User: The target is a cupin domain-containing protein: MHITRLADAKPFDPPGHRGVGPVRLQGGETAPTEGITVALSHYLPGGQAEMAPQPAETVYVVVAGELVVISEGTEETLRLYDSAHFTAGTLRQVTNRTQLPASILVIRPTGG

The starting nanobody, numbered sequentially along the chain, is: QVQLVETGGGLVQAGGSLRLSCAASGSTSSIHDMGWFRQAPGKEREFVATIDWKRDKTYYADSVKGRFTISRDNGKNMVYLQMHSLKPEDTAIYYCAAIVDNPYYDSGGYHYWGQGTQVTVSS

This is the structural model for those sequences.
């Protein structure tokens, strides 16, 4: 069992994101895993991930607030505990259109 | 490090055509995906088209489907945007962008950006 305490979770700065603050919960160099990575991404009001392909099979789980996801010509609002699955290469854009912070778990395979 | 340079922008009449080119230089062997974005005055930057070399797929924004075509050369260093049936609302700075493979940086975003080329469509 390996525990990452949130206070020790490493932030990172993904390209094409503004007003978004992610931290690595599991996976990467400081918490290596065999097949699964987990990030926690916080979206400020107006925060956005620009349209880009998912680098691997990806799951989002909303854990606070709500986020608008645009993918494959469809726009959907995800709320607390809603989840979305994307195949590798699927284009998506994510936006917080509210006046409150929002957060998602981002789950992907390692090394991908 | 990858550097991207756009060319082919200019002034064109509505209904006209332009072809944009993007040349990649530097560490280009790791490029996975290249695409085009645009930014009109007073608006946010928006997605236009992308080409994924691993999955051999192209993707387009709905506003440009059927009018724009993204393509690449076999050397993976050049990407083109062929634009037909241009409208005044296509007026923007067009940016080339690239994704590189990196197993430790799985953010799902474009890593490198060009300086942009102006496209102006007059009515």

Model: Every structure and every effect on binding described here is a computed prediction, not a measurement.

User: What does T50W+Y110M do as a first step?

Model: The calculation disfavors it. In the starting binder, Thr50 of CDR2 rests against target Leu91, and Tyr110 of CDR3 covers target Ala52 and Pro53. The variant has no reliable pose, so added bulk at 50 or the loss of a ring at 110 can only be suspected. The starting design remains the incumbent.

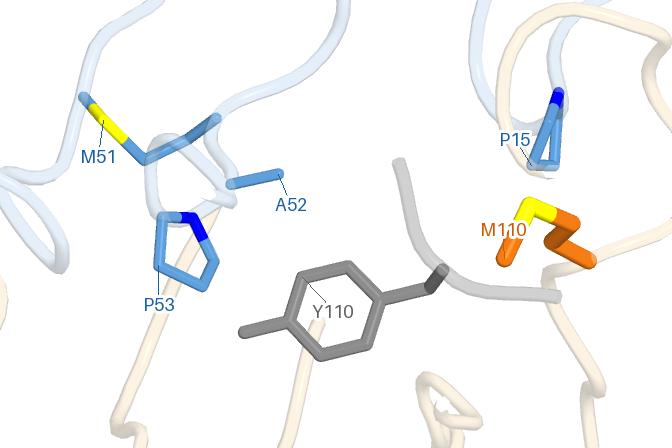
Y110M overlaid on the incumbent's pose near Met51, Ala52 and Pro53, with the old side chain gray, the new one orange and target residues blue. Only one of the repeated predictions is pictured each time, with dashes for its possible hydrogen bonds; the text follows the consensus of the predictions, so the two can differ.

User: How about G109V+H111T, both in CDR3?

Model: This pair is disfavored. Binder Gly109 only grazes target Pro15 and Ala52, while His111 lies against Pro15. The new complex cannot be placed with confidence. A branched valine may not fit where glycine sits, though either replacement could be responsible.

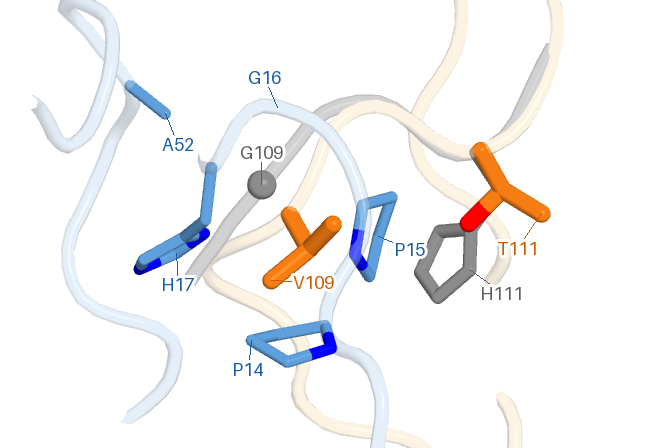
G109V+H111T overlaid on the incumbent's pose near target Pro14, Pro15, His17 and Ala52.

User: And T50E+P103T?

Model: It too is disfavored, and no dependable pose emerges. Binder Pro103 in CDR3 hardly reaches target Gly111, but it may help shape the loop. Glu50 would bring a charge to the nonpolar target Leu91, a plausible mismatch.

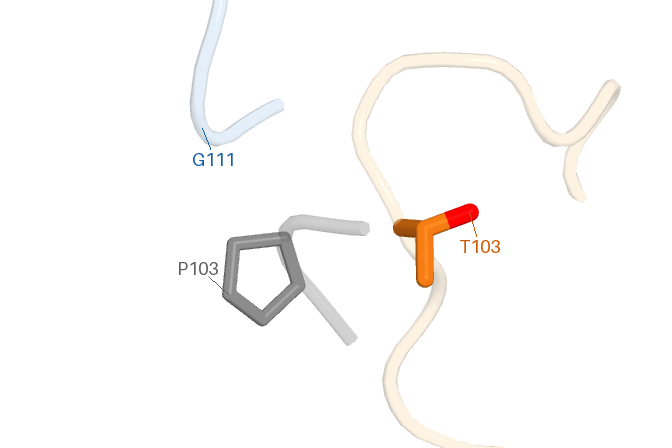
P103T beside target Gly111.

User: What happens with D106I+G109H?

Model: The calculation prefers the incumbent. Its CDR3 Asp106 forms a salt bridge with target Arg24 and a backbone hydrogen bond to Arg108. Isoleucine cannot pair with a charge, and histidine needs much more room than Gly109. Both are possible costs, but the variant's pose is too uncertain to tell.

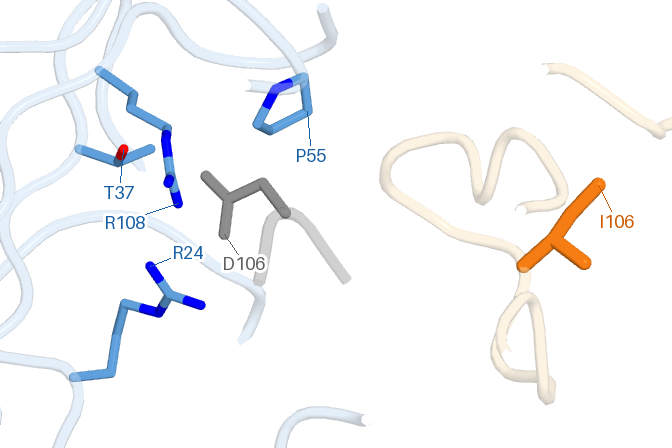
D106I overlaid on the incumbent's pose near target Arg24, Thr37, Pro55 and Arg108.

User: What about R55D+G108P?

Model: The calculation is essentially indifferent, so the incumbent stays. Binder Arg55 in CDR2 touches target Ala88 and hydrogen-bonds to its backbone, whereas Asp55 makes no lasting contact. In CDR3, Pro108 gives up glycine's backbone hydrogen bond to target Arg92 but nestles against Ala52, Gln54, Pro55, Arg92 and Arg108. Gains and losses may cancel.

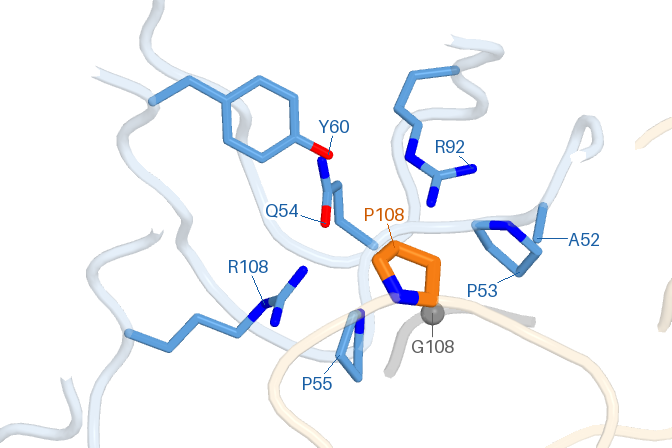
G108P among target Ala52, Gln54, Pro55, Arg92 and Arg108.

User: How does W53F+Y110W fare?

Model: It is favored and becomes the incumbent. Binder Trp110 keeps tyrosine's contacts with target Ala52 and Pro53 and adds a hydrogen bond to the backbone of Met51, as an indole NH can. Binder Trp113 also comes to rest on target Glu50. CDR2 position 53 has no persistent target contact before or after, so Trp110 is the likelier cause, although it is not tested alone.

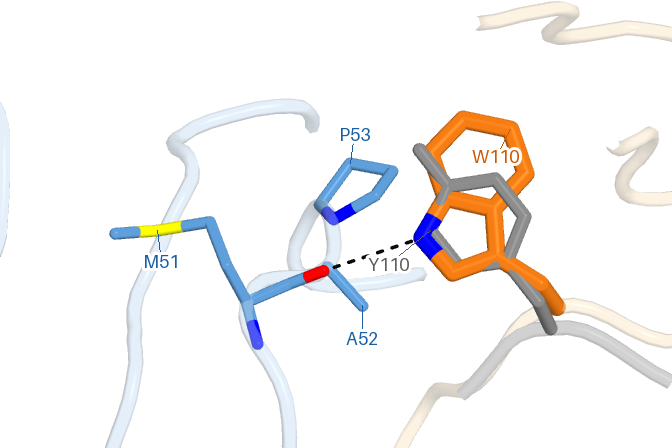
Y110W beside target Met51, Ala52 and Pro53.

User: What does D33W+Y59F do to that design?

Model: The calculation strongly favors it, and both replacements are carried forward. Binder Asp33 in CDR1 scarcely meets target Pro53, but Trp33 lies against both Pro53 and Gly89. In CDR2, Phe59 keeps tyrosine's contact with target Leu91. Both replacements make the binder less polar over a nonpolar patch, which may explain the gain. It comes despite binder Arg55, Asp106 and Trp113 losing their packing against target Ala88, Phe12 and Glu50, respectively.

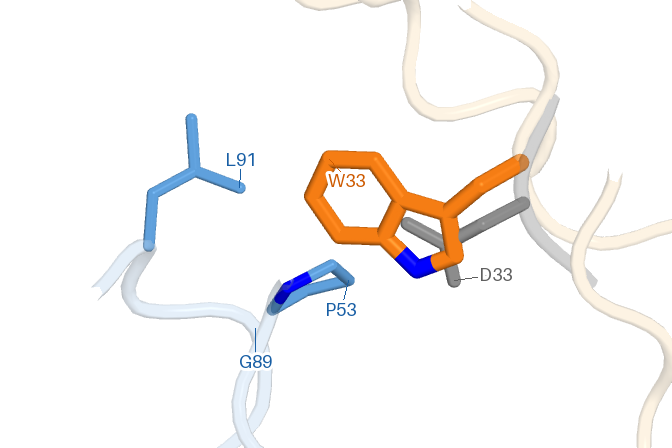
D33W beside target Pro53, Gly89 and Leu91.

User: What if the CDR3 glycines change, with G108D+G109S?

Model: That step is disfavored. Binder Asp108 keeps the backbone bond to target Arg92, forms salt bridges with Arg92 and Arg108, and hydrogen-bonds to His17. Ser109 bonds to target Glu50 and the backbone of Pro15. However, the binder shifts, Asp106 loses its backbone bond to target Arg108, and Ser107 loses its hold on target Pro14 and Arg92. The new polar contacts may not repay that disruption and the cost of shedding water.

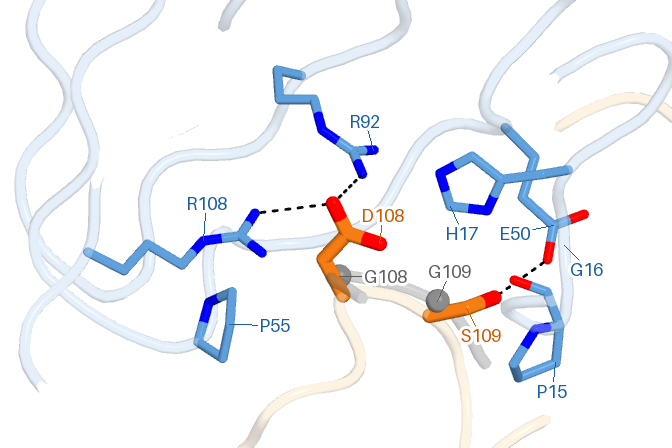
G108D+G109S among target Pro15, His17, Glu50, Arg92 and Arg108.

User: And G108I+G109A at the same positions?

Model: It is heavily disfavored. Binder Ile108 meets target Ala52, Gln54, Pro55 and Arg108, Ala109 meets Pro15, and binder Tyr105 gains contacts too. Positions 107 and 108 lose their backbone bonds to target Arg92, but the contacts alone do not explain so large a drop. The loop may need glycine's backbone freedom at 109.

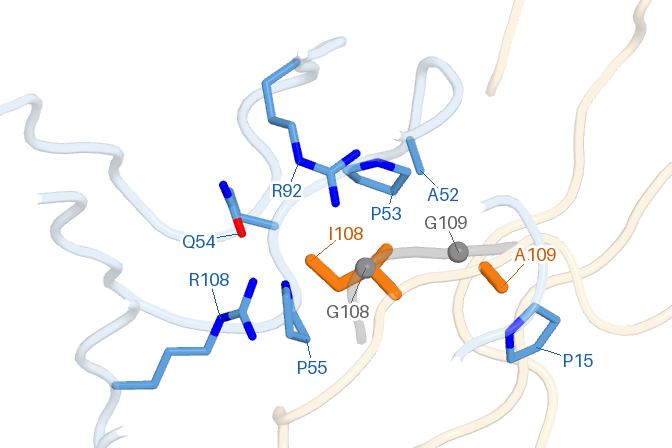
G108I+G109A near target Pro15, Ala52, Gln54, Pro55 and Arg108.

User: What comes of S107E+W110L?

Model: The calculation disfavors it by a wide margin and finds no trustworthy pose. The incumbent's Ser107 sits against target Pro14, with backbone bonds to His17 and Arg92, and glutamate may be too long there. Leu110 has neither tryptophan's flat face for target Ala52 and Pro53 nor its side-chain donor for the Met51 backbone.

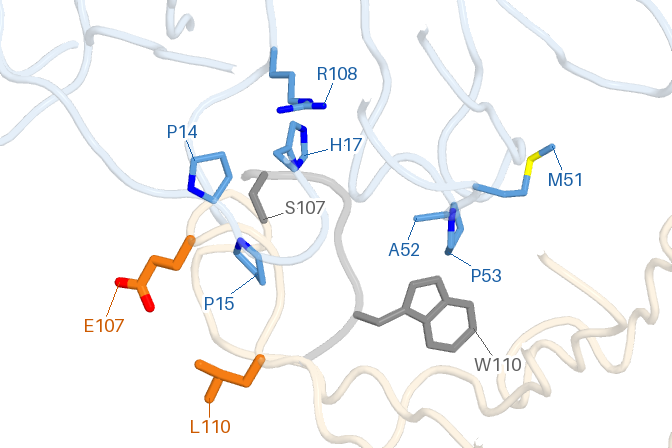
S107E+W110L overlaid on the incumbent's pose near target Pro14, His17, Met51 and Pro53.

User: How about W33R+R55I?

Model: This step is strongly disfavored. Binder Arg33 still reaches target Pro53 but loses Gly89, and Ile55 gives up arginine's faint contact with target Ala88 and Gly89. Binder Ser107 and Gly108 also lose their backbone bonds to target Arg92. A flexible, charged side chain is probably a poor substitute for the ring at 33.

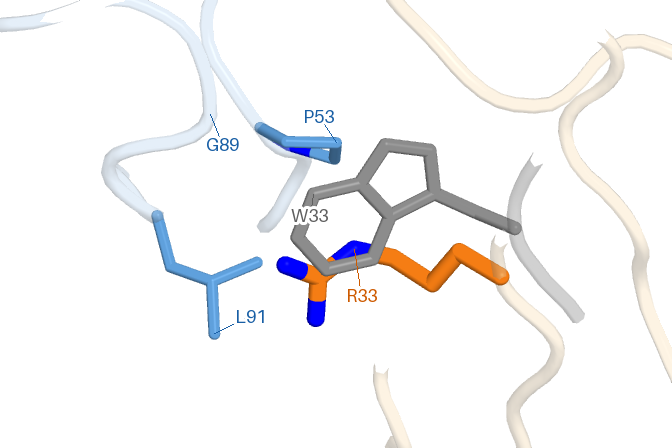
W33R beside target Pro53, Gly89 and Leu91.

User: What about I99V+P103R in CDR3?

Model: The result is sharply disfavored. Binder Ile99 touches target Pro53, and the shorter valine no longer holds that contact. Pro103 now rests on target Gly111, which Arg103 merely brushes. The pose moves, bringing binder Phe59 against target Glu72. Poorer packing and a looser loop could both contribute.

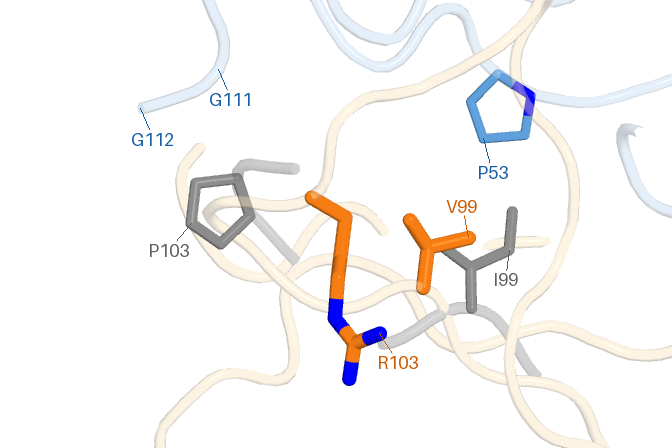
I99V+P103R near target Pro53, Gly111 and Gly112.

User: And W33R+D106E?

Model: It is disfavored. Binder Arg33 contacts target Pro53 and Leu91 but again misses Gly89. Glu106 preserves the salt bridge with target Arg24, yet the backbone bond to Arg108 goes, as do those from binder Ser107 and Gly108 to target Arg92. With Arg33 present, the effect of the longer acid remains unclear.

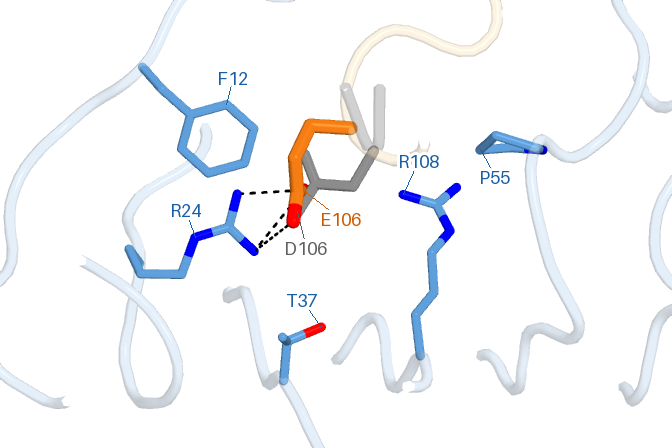
D106E near target Phe12, Arg24 and Arg108.

User: What does W33L+I99M give?

Model: A strongly disfavored design with no credible pose. Binder Trp33 and Ile99 both bear on target Pro53, and this step changes them together. Leucine and methionine are still nonpolar, so shape probably matters here as well as hydrophobicity.

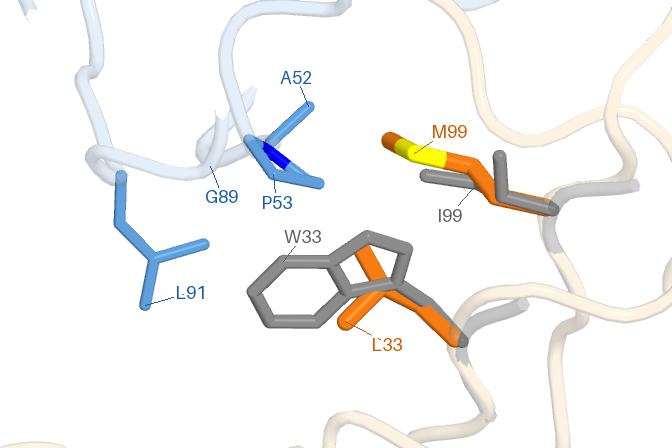
W33L+I99M overlaid on the incumbent's pose near target Pro53, Gly89 and Leu91.

User: How does G108F+H111N compare?

Model: The calculation favors it, making it the new incumbent. Binder Phe108 lies against target Pro53 and Pro55, and Asn111 settles on Pro15, which histidine only skims in the preceding design. Binder Tyr105 gains contact with target Pro55, Ala56 and Arg108. Meanwhile, the backbone bonds from positions 106 to 108 to target Arg108 and Arg92 disappear, along with binder Ser107's contact with target Pro14. Rings against prolines may repay those losses, but neither replacement can be credited alone.

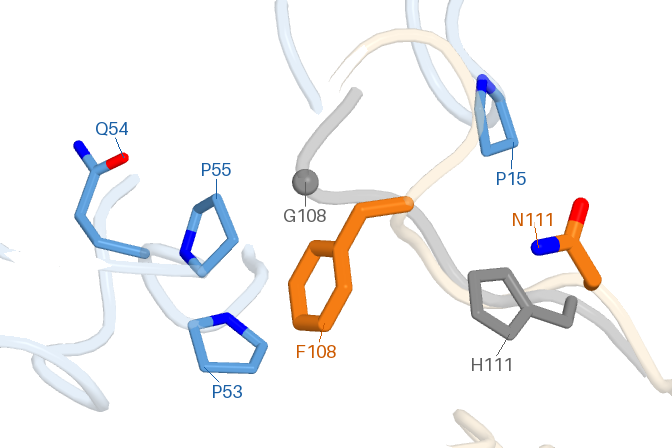
G108F+H111N near target Pro15, Pro53 and Pro55, with the earlier binder overlaid on the new pose.

User: What happens with S107T+F108T?

Model: It is neither favored nor disfavored, and the incumbent is kept. Binder Thr107 just grazes target Pro15, as serine does. Thr108 retains target Pro55 but loses Pro53, and binder Tyr105 loses its contact with target Arg108 and its bond to the Pro109 backbone. A ring at 108 therefore seems dispensable.

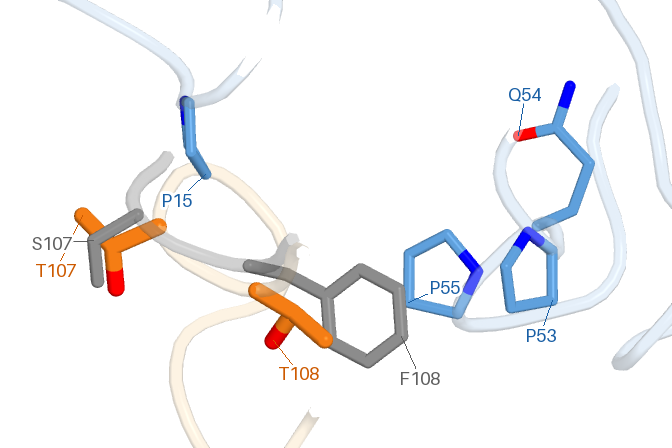
S107T+F108T near target Pro15, Pro53 and Pro55.

User: And F59Y+G109S?

Model: The calculation comes down heavily against it. The binder shifts, with Tyr59 meeting target Gly89 in place of Leu91, and binder Thr50 leaving Leu91 too. Ser109 only brushes target Pro15, while binder Tyr105 loses its links to target Arg108 and Pro109. Tyrosine contacts Leu91 in the starting design, so its hydroxyl need not be the cause. Losing Gly109 is again a suspect.

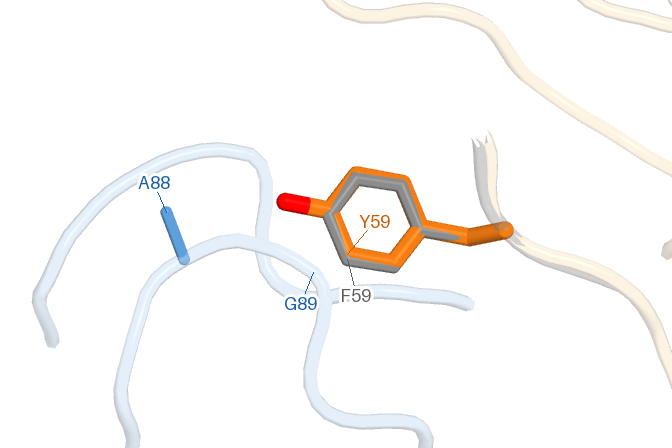
F59Y near target Ala88 and Gly89, with the incumbent overlaid on the new pose.

User: What about D106Y+W110M?

Model: It is strongly disfavored, and its pose is unresolved. The incumbent's Asp106 touches target Phe12 and pairs with Arg24, a salt bridge tyrosine cannot make. Met110 lacks the ring that covers target Pro53 and hydrogen-bonds to the Met51 backbone. Either loss could be enough.

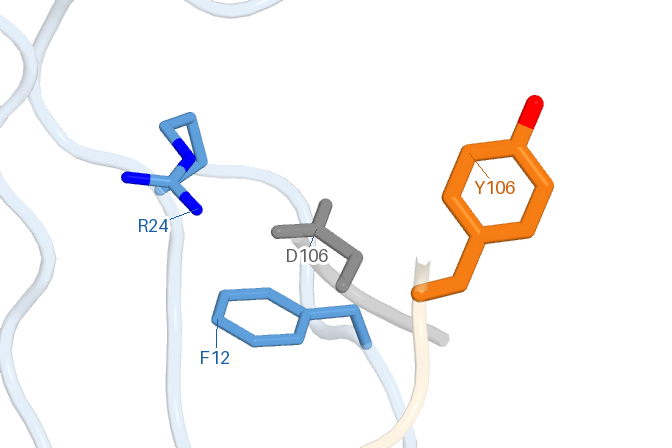
D106Y overlaid on the incumbent's pose near target Phe12 and Arg24.

User: Which design is best overall?

Model: The incumbent, carrying D33W+W53F+Y59F+G108F+Y110W+H111N. The calculation favors it greatly over the start and models its interface with confidence. Its sequence is: QVQLVETGGGLVQAGGSLRLSCAASGSTSSIHWMGWFRQAPGKEREFVATIDFKRDKTFYADSVKGRFTISRDNGKNMVYLQMHSLKPEDTAIYYCAAIVDNPYYDSFGWNYWGQGTQVTVSS

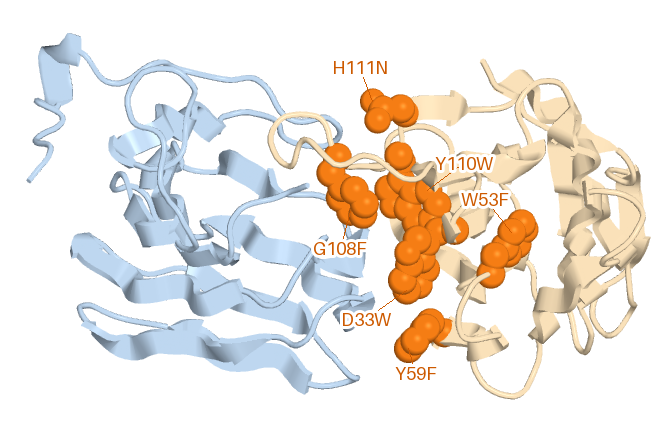
The final complex, with the target pale blue, the binder pale orange and side chains that differ from the start as orange spheres.

User: What does this target want from a binder?

Model: The predictions favor nonpolar cover over target Pro53 and Leu91. Binder Trp33, Ile99, Phe108 and Trp110 surround Pro53, with tryptophan also reaching target Gly89 from position 33 and the Met51 backbone from 110. Binder Phe47, the small Thr50 and Phe59 cover Leu91. Binder Tyr105 spreads over target Pro55, Ala56 and the stretch from Arg108 to Gly111, while Asn111 meets target Pro15. Position 108 is more forgiving, since threonine does about as well alongside Thr107.

The favored designs also keep their charge pairs: binder Asp106 with target Arg24, and framework Glu44 and Arg45 with target Arg18 and Glu50, although the framework is never varied.

The predictions argue against giving up the rings at 33 and 110, removing the acid at 106, putting a bulky or charged residue at 50, or replacing Ile99, Pro103 or Gly109. Extra contacts are no guarantee of a predicted gain, as the salt bridges of binder Asp108 show. Because every step pairs two replacements, each of these single-position preferences remains an inference.